The target was a response regulatory domain-containing protein from Paracoccaceae.

Target sequence: MGPHGTRHGGPAIALVCDAPAIGRRLAQDLECLGGSLRSYPAGPATRDALCADPPDLVIAVVMARDPSALCLCQSVGQTEPFAATRLVVLQDTCREIDHRRARALGADASLPLPCDPAQLREAALRLLAEHA

Starting minibinder: MSIKELLKLVKAIPDKGDKREVLRELIIIRIKRVKEGDKDGVEELKELMSALFEFLFENPEMENGPAYDVLYEGQKVLREARRQ

Modelled complex:
């Protein structure tokens, strides 16, 4: 029973979010993708856990003032354990500087928060298919 | 001079604007070296990029396009170097 998706063939998805209500709603929006979804707070312990068992996809909620989420994204976007891991960044602001930041962090997609669930699912499916 | 000694000097810069621009310029130098095949530059580039990210995370008022553009270019260069 590996953490990379289920041994039943689904993808392994990590949802990183420090706001529990937002995280629960996003987890509901992602249920239809199948596989495994695990939720984590933003912080060094999450980086260590994800390094030990890299998922196929990280979906990270980055609020403008959250250095821990930004540090985690930078690690996922830039480091060797995550070479096969795709990154989606959900941001509470959509200024041009926010898009440049997401791109610099190595995000494969960035979306606004609140996020259209259809857009979130479409981005996730596309990135998981491109990975394979 | 080692990258650790260099970073100590940069961290001692009191003006935040100067510190940001020095970090950006040091990264540009390392991007060029890595593009030219200098493998020693890869680790230095990583450390300088981490330092600039950390600076920007701690100082949101200092964010600007040029800083993130150089970090993006550094990311692309490191990805290319990893494939070798």
């Amino acid at each position: 029973m590996g953490p990379h998706g289920t041994r039943h063939g689904g993808p392994a998805i990590a949802l990183v979010c420090d706001a529990p209500a937002i995280g629960r709603r996003l987890a509901q929006d992602l249920e239809c993708l199948g596989g495994s979804l695990r939720s984590y707070p933003a912080g060094p312990a999450t980086r260590d856990a994800l390094c030990a068992d890299p998922p196929d996809l990280v979906i990270a909620v980055v609020m403008a003032r959250d250095p821990s989420a930004l540090c985690l994204c930078q690690s996922v976007g830039q480091t060797e354990p995550f070479a096969a891991t795709r990154l989606v960044v959900l941001q509470d602001t959509c200024r041009e500087i926010d898009h440049r930041r997401a791109r610099a962090l190595g995000a494969d997609a960035s979306l606004p928060l609140p996020c259209d669930p259809a857009q979130l699912r479409e981005a996730a499916l596309r990135l998981l298919a491109e990975h394979a | 001079m080692s990258i650790k000694e260099l970073l100590k000097l940069v961290k001692a810069i009191p003006d935040k604007g100067d510190k940001r621009e020095v970090l950006r310029e040091l990264i540009i130098i390392r991007i060029k070296r890595v593009k030219e095949g200098d493998k020693d530059g890869v680790e230095e580039l990583k450390e300088l990029m981490s330092a600039l990210f950390e600076f920007l995370f701690e100082n949101p008022e200092m964010e600007n396009g040029p800083a993130y553009d150089v970090l993006y270019e550094g990311q692309k260069v490191l990805r290319e170097a990893r494939r070798q």

All structures and outcomes here were computed from models of the binding interface, not measured.

## Mutant 1

Once p.Met49Phe and p.Arg79Asp were made, the predicted interaction was severely undermined, and the starting sequence remained the working design. Binder Met49 had only grazed target Gln78, and Arg79 target Gly77 and Gly106. The mutant could not be placed reliably, and these light contacts did not explain why.

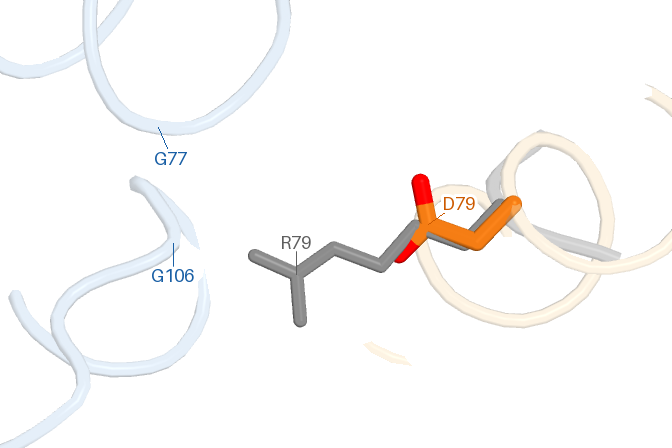
Binder p.Arg79Asp, with the old side chain gray, the new one orange, and target Gly77 and Gly106 blue. Throughout, dashed lines are the polar contacts of just the one model drawn; the text counts only contacts that most of the models share.

## Mutant 2

For the binder carrying p.Phe53Trp and p.Arg82Gln, predicted association was on par with the working design, and neither mutation was kept. Like phenylalanine, Trp53 rested against target Gln74, Ala104 and Leu105, suggesting room for a larger ring. Gln82 gave up the arginine's contact with target Glu80.

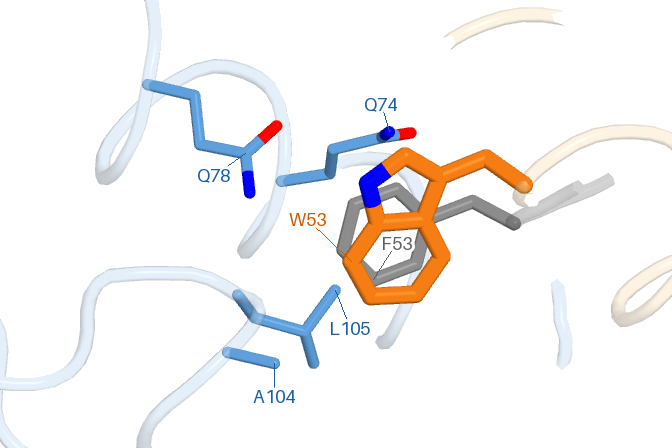
Binder p.Phe53Trp beside target Gln74, Ala104 and Leu105.

## Mutant 3

The pair p.Gly65Tyr and p.Arg82Trp was evaluated for binding, and the prediction was strongly favorable, making this the working design. Gly65 had only brushed target Ile97 and Arg100, whereas Tyr65 packed against both and Glu96. Farther along binder helix 4, Trp82 extended the arginine's contact with target Glu80 to Gln78, Thr79 and Ala83. Both rings probably buried more surface, although their contributions were not separated.

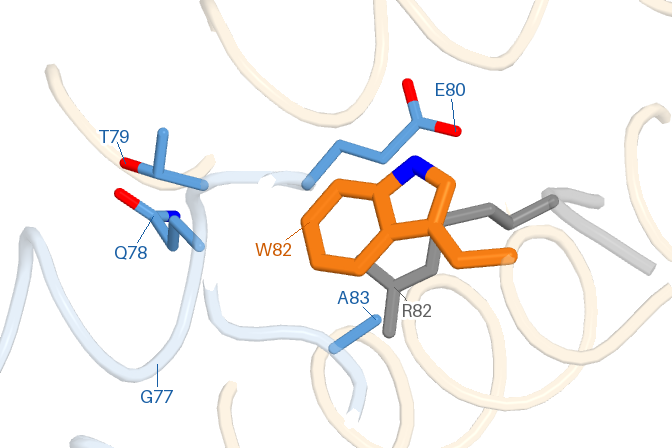
Binder p.Arg82Trp beside target Gln78, Thr79, Glu80 and Ala83.

## Mutant 4

Owing to p.Phe53Tyr, p.Tyr68Phe and p.Leu78Phe, the modelled complex weakened greatly, and the mutant was dropped. Tyr53 added a hydrogen bond to the target's Ala104 backbone, Phe68 kept the tyrosine's packing partners, and Phe78 pressed more closely on target Gln78. Elsewhere, binder Ser50 lost its hydrogen bond to target Gln74, but the contacts did not clearly explain so large a decline.

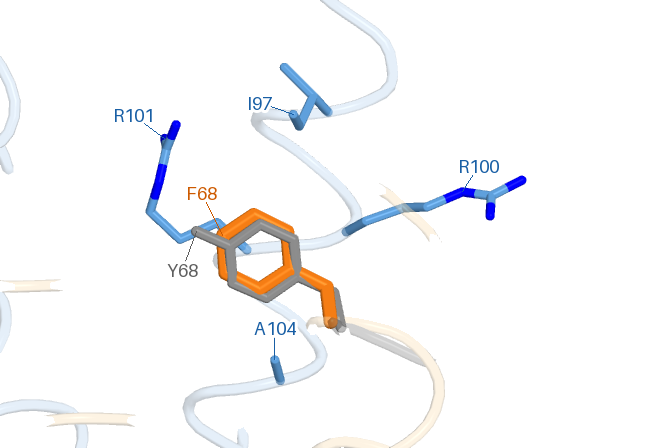
Binder p.Tyr68Phe beside target Ile97, Arg100, Arg101 and Ala104.

## Mutant 5

Compared with the working design, the binder carrying p.Phe53Ser, p.Tyr72Lys and p.Trp82Val showed a large loss of predicted affinity and was discarded. No dependable bound structure emerged. Removing aromatic rings probably stripped away packing, and Lys72 may have been repelled by target Arg103, on which the tyrosine had rested.

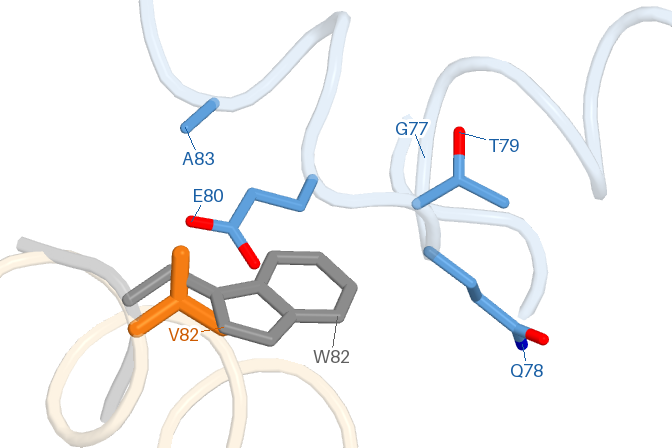
Binder p.Trp82Val beside target Gln78, Thr79, Glu80 and Ala83.

## Mutant 6

Once p.Phe53Leu and p.Arg79Lys were made, the predicted interaction was undermined, so the working design stood. The smaller Leu53 still met target Gln74 and Leu105 but lost Ala104. In the working design, Arg79 made a salt bridge with target Asp108 and a hydrogen bond to the Gly106 backbone; Lys79 kept neither. Either mutation could have been responsible.

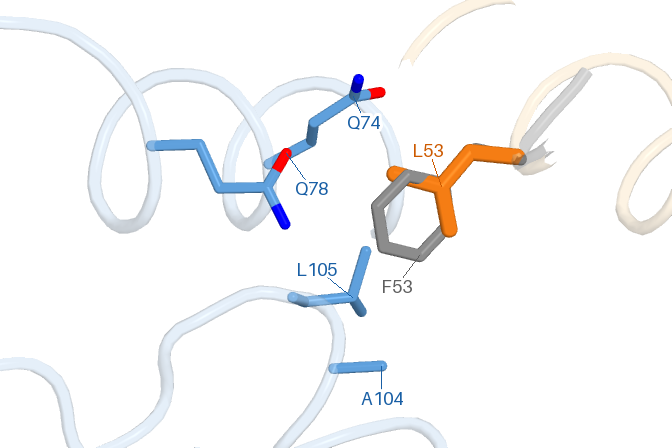
Binder p.Phe53Leu beside target Gln74, Ala104 and Leu105.

## Mutant 7

For the binder carrying p.Tyr68Ala and p.Leu78Glu, predicted association was strongly disfavored relative to the working design, which was retained. The mutant's position on the target was uncertain. Tyr68 had covered target Ile97, Arg100, Arg101 and Ala104, a surface that alanine's methyl group presumably could not span. Binder Leu78 had merely skimmed target Gln78.

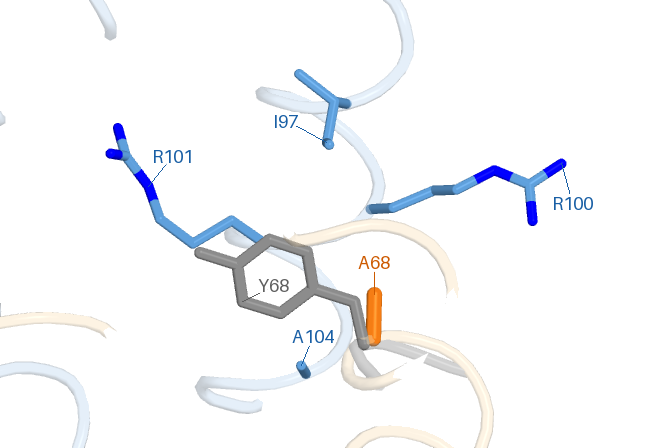
Binder p.Tyr68Ala, laid onto the earlier design's pose, beside target Ile97, Arg100, Arg101 and Ala104.

## Mutant 8

The combination of p.Phe53Tyr, p.Phe57Met and p.Tyr72His was evaluated for binding, and the prediction was strongly unfavorable; none was kept. Tyr53 lost contact with target Ala104, Met57 met target Pro67 instead of Leu70, and His72 stayed against target Arg103. Disturbed packing along binder helix 3 may have contributed.

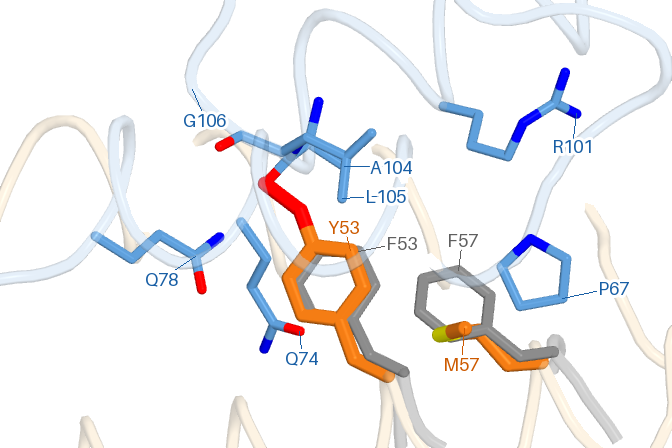
Binder p.Phe53Tyr and p.Phe57Met beside target Pro67, Gln74, Ala104 and Leu105.

## Mutant 9

Owing to p.Phe53Ser and p.Glu63Lys, the modelled complex weakened greatly, and both mutations were rejected. No trustworthy arrangement was found. Serine removed the ring at binder position 53, while lysine reversed the charge of a loop residue that had paired with target Arg95, plausibly turning attraction into repulsion.

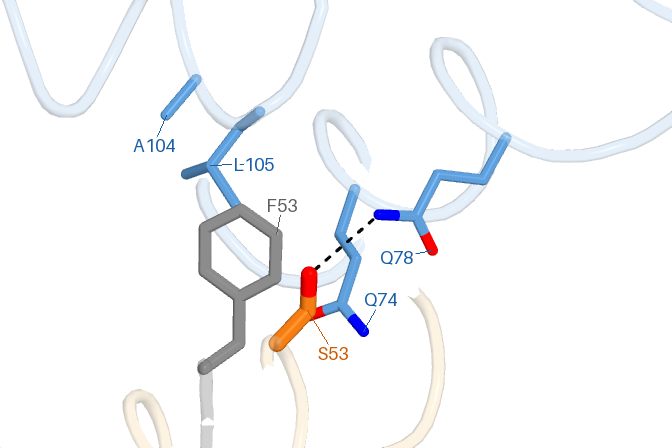
Binder p.Phe53Ser beside target Gln74, Ala104 and Leu105.

## Mutant 10

Compared with the working design, the binder carrying p.Glu63Pro and p.Asn64Phe showed a large loss of predicted affinity and was set aside. Its placement was unreliable. Proline could not replace the salt bridge from Glu63 to target Arg95 and may have distorted the binder loop, where Asn64 had lightly touched target Ile97.

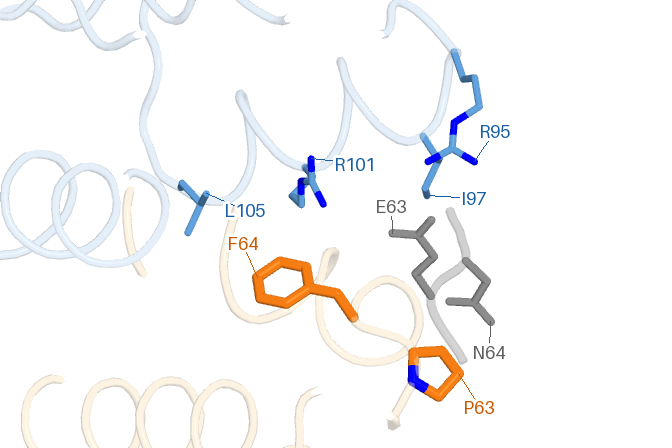
Binder p.Glu63Pro and p.Asn64Phe beside target Arg95, Ile97 and Arg101.

## Mutant 11

Once p.Asp18Val, p.Asn64Ser and p.Val77Ala were made, the predicted interaction was strengthened, and all three entered the working design. Binder positions 18 and 77 had no persistent target contact before or after, and Ser64, like asparagine, only grazed target Ile97. The benefit may have been indirect: binder Met49 settled against target Gln78, Glu63 exchanged target Arg95 for Arg101, and Arg79 no longer lay near the like charge of target Arg86.

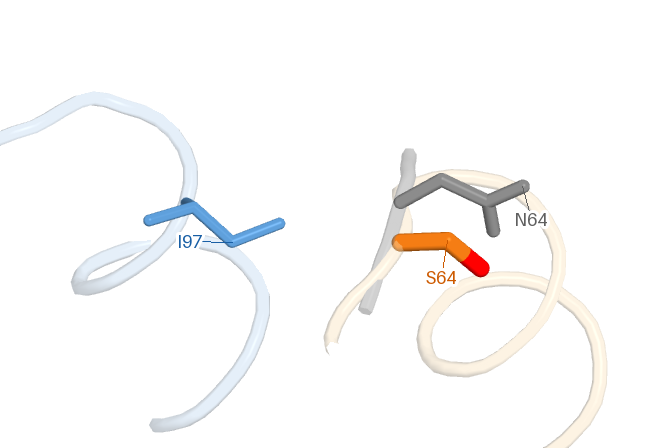
Binder p.Asn64Ser beside target Ile97.

## Mutant 12

For the binder carrying p.Pro60His and p.Asp69Tyr, predicted association was strongly disfavored, leaving the working design unchanged. Pro60 had leaned on target Arg65, and Asp69 had formed salt bridges with target Arg100 and Arg103. Losing that negative charge was a plausible cause, but there was no reliable complex to inspect.

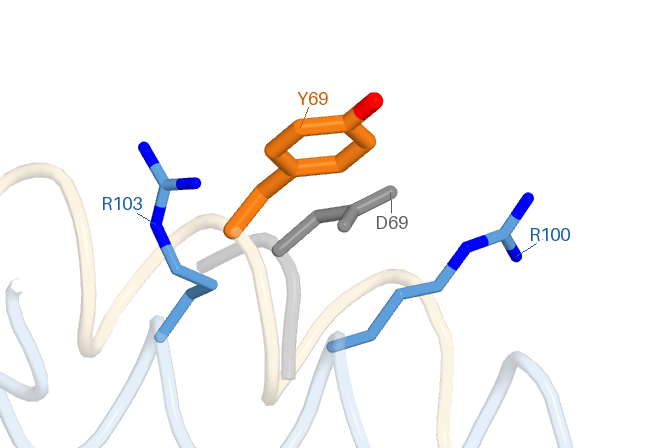
Binder p.Asp69Tyr beside target Arg100 and Arg103.

## Mutant 13

The set p.Phe53Tyr, p.Glu63Gln and p.Arg79Leu was evaluated for binding, and the prediction was strongly unfavorable. The mutant had no convincing placement and was dropped. Neutral Gln63 could not sustain the glutamate's salt bridges with target Arg65 and Arg101, and the hydroxyl of Tyr53 may have fitted poorly near target Ala104 and Leu105.

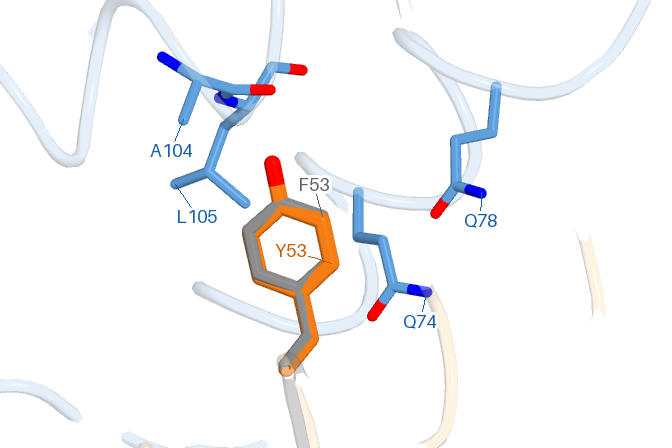
Binder p.Phe53Tyr, laid onto the earlier design's pose, beside target Gln74, Ala104 and Leu105.

## Mutant 14

With p.Lys8Glu and p.Leu9Ile, the modelled complex stayed about as strong as before, and neither mutation was adopted. Both positions lay in binder helix 1 and had no lasting target contact in either version, which probably explained the tolerance.

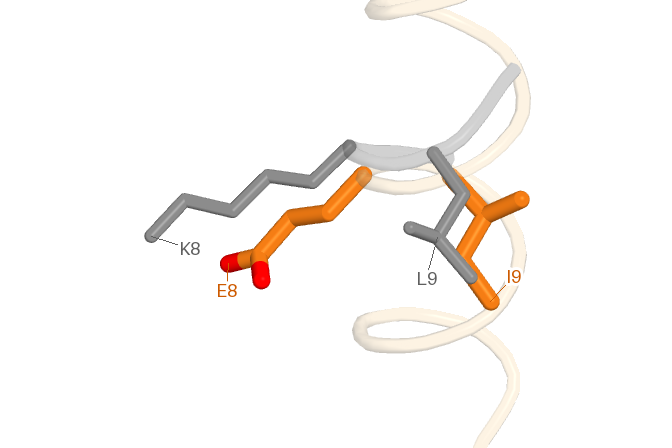
Binder p.Lys8Glu and p.Leu9Ile, with no target residue near enough to draw.

## Mutant 15

Compared with the working design, the binder carrying p.Lys46Val and p.Phe57Arg showed a gain in predicted affinity and replaced it. Arg57 preserved the phenylalanine's packing against target Leu70 and Cys71 and added a hydrogen bond to Gln74. Its long carbon chain and polar tip seemed suited to this mixed surface. Val46, like lysine, only skimmed target Gln78, though it may also have contributed.

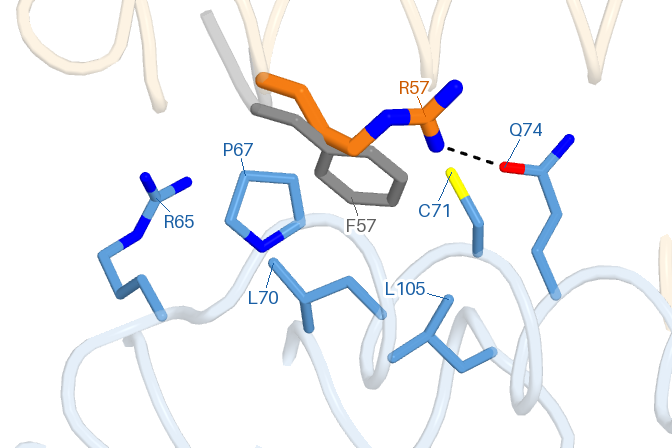
Binder p.Phe57Arg beside target Leu70, Cys71 and Gln74.

## Mutant 16

Once p.Ile28Arg and p.Arg79Lys were made, the predicted interaction was roughly preserved, and the working design stood. Binder position 28 stayed off the interface. Lys79 rested on target Ala83, giving up the arginine's bonds to target Thr85, Gly106 and Asp108, but perhaps compensating by escaping the like charge of target Arg86. This hinted that Leu53 had been the costlier change in mutant 6.

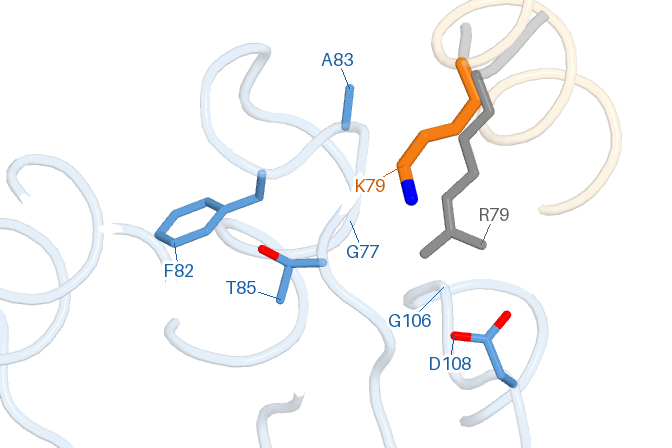
Binder p.Arg79Lys beside target Ala83, Thr85, Gly106 and Asp108.

## Mutant 17

For the binder carrying p.Met49Glu, p.Leu71Ile and p.Tyr72Phe, predicted association was strongly disfavored, and the working design was retained. Glu49 added a hydrogen bond to target Gln78, Ile71 sat more firmly on target Ala104, and Phe72 still met target Arg103. Binder Leu78 lost its packing on target Gln78, but the contacts left the size of the decline unexplained.

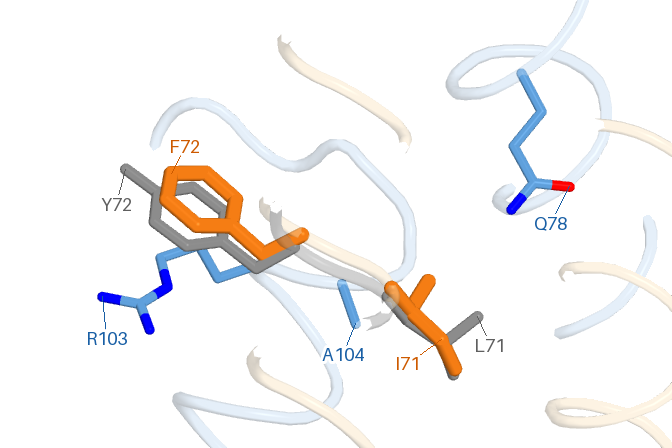
Binder p.Tyr72Phe and p.Leu71Ile beside target Gln78, Arg103 and Ala104.

## Mutant 18

The pair p.Val46Phe and p.Tyr68Leu was evaluated for binding, and the prediction was strongly unfavorable; neither was kept. Phe46 gained packing against target Gln78 and Thr79. However, Leu68 lost the tyrosine's contact with target Ala104, and binder Arg57 lost its hydrogen bond to target Gln74, possibly outweighing that gain.

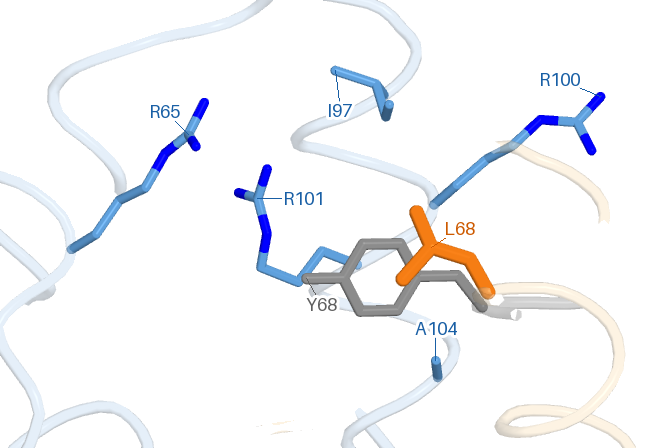
Binder p.Tyr68Leu beside target Ile97, Arg100, Arg101 and Ala104.

## Mutant 19

Owing to p.Leu56Ser, p.Arg57Gln and p.Glu63Ala, the modelled complex weakened greatly, and the mutant was discarded. Ser56 lost a faint contact with target Arg65. Gln57 kept neither the close packing on target Leu70 and Cys71 nor the bond to Gln74, and Ala63 lost the salt bridges to target Arg65 and Arg101. Lost packing and lost charge pairing probably both mattered.

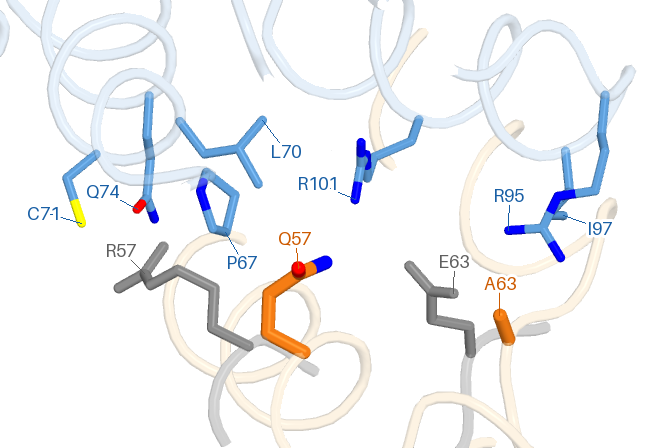
Binder p.Arg57Gln and p.Glu63Ala beside target Leu70, Cys71, Gln74 and Arg101.

## What the predictions favored

Mutant 15 was the best overall, with far better predicted binding than the start. It carried p.Asp18Val, p.Lys46Val, p.Phe57Arg, p.Asn64Ser, p.Gly65Tyr, p.Val77Ala and p.Arg82Trp.

Final sequence: MSIKELLKLVKAIPDKGVKREVLRELIIIRIKRVKEGDKDGVEELVELMSALFEFLRENPEMESYPAYDVLYEGQKALREAWRQ

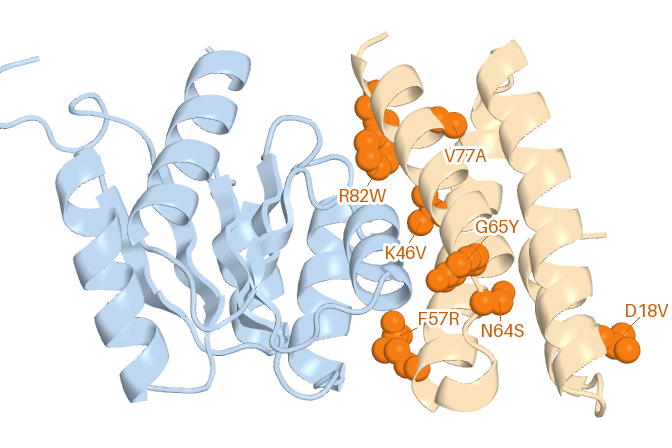
The final complex, with the target pale blue, the binder pale orange, and side chains that differ from the start as orange spheres.

Binder helices 3 and 4 and their connecting loop carried the interface. Because mutations came in groups, preferences at single positions remained inferences. The predictions favored broad aromatic side chains: Phe53 against target Ala104 and Leu105, Tyr65 and Tyr68 around target Ile97 and Arg100, Tyr72 on target Arg103, and Trp82 over target Gln78 to Glu80. They also favored acidic residues at binder positions 63 and 69, facing the target's arginines, and an arginine at 57 that could both pack and donate a hydrogen bond.

Tryptophan at binder position 53 and lysine at 79 appeared tolerable. The predictions argued against shrinking the interface aromatics, placing tyrosine at 53, or removing the negative charge at 63 or 69.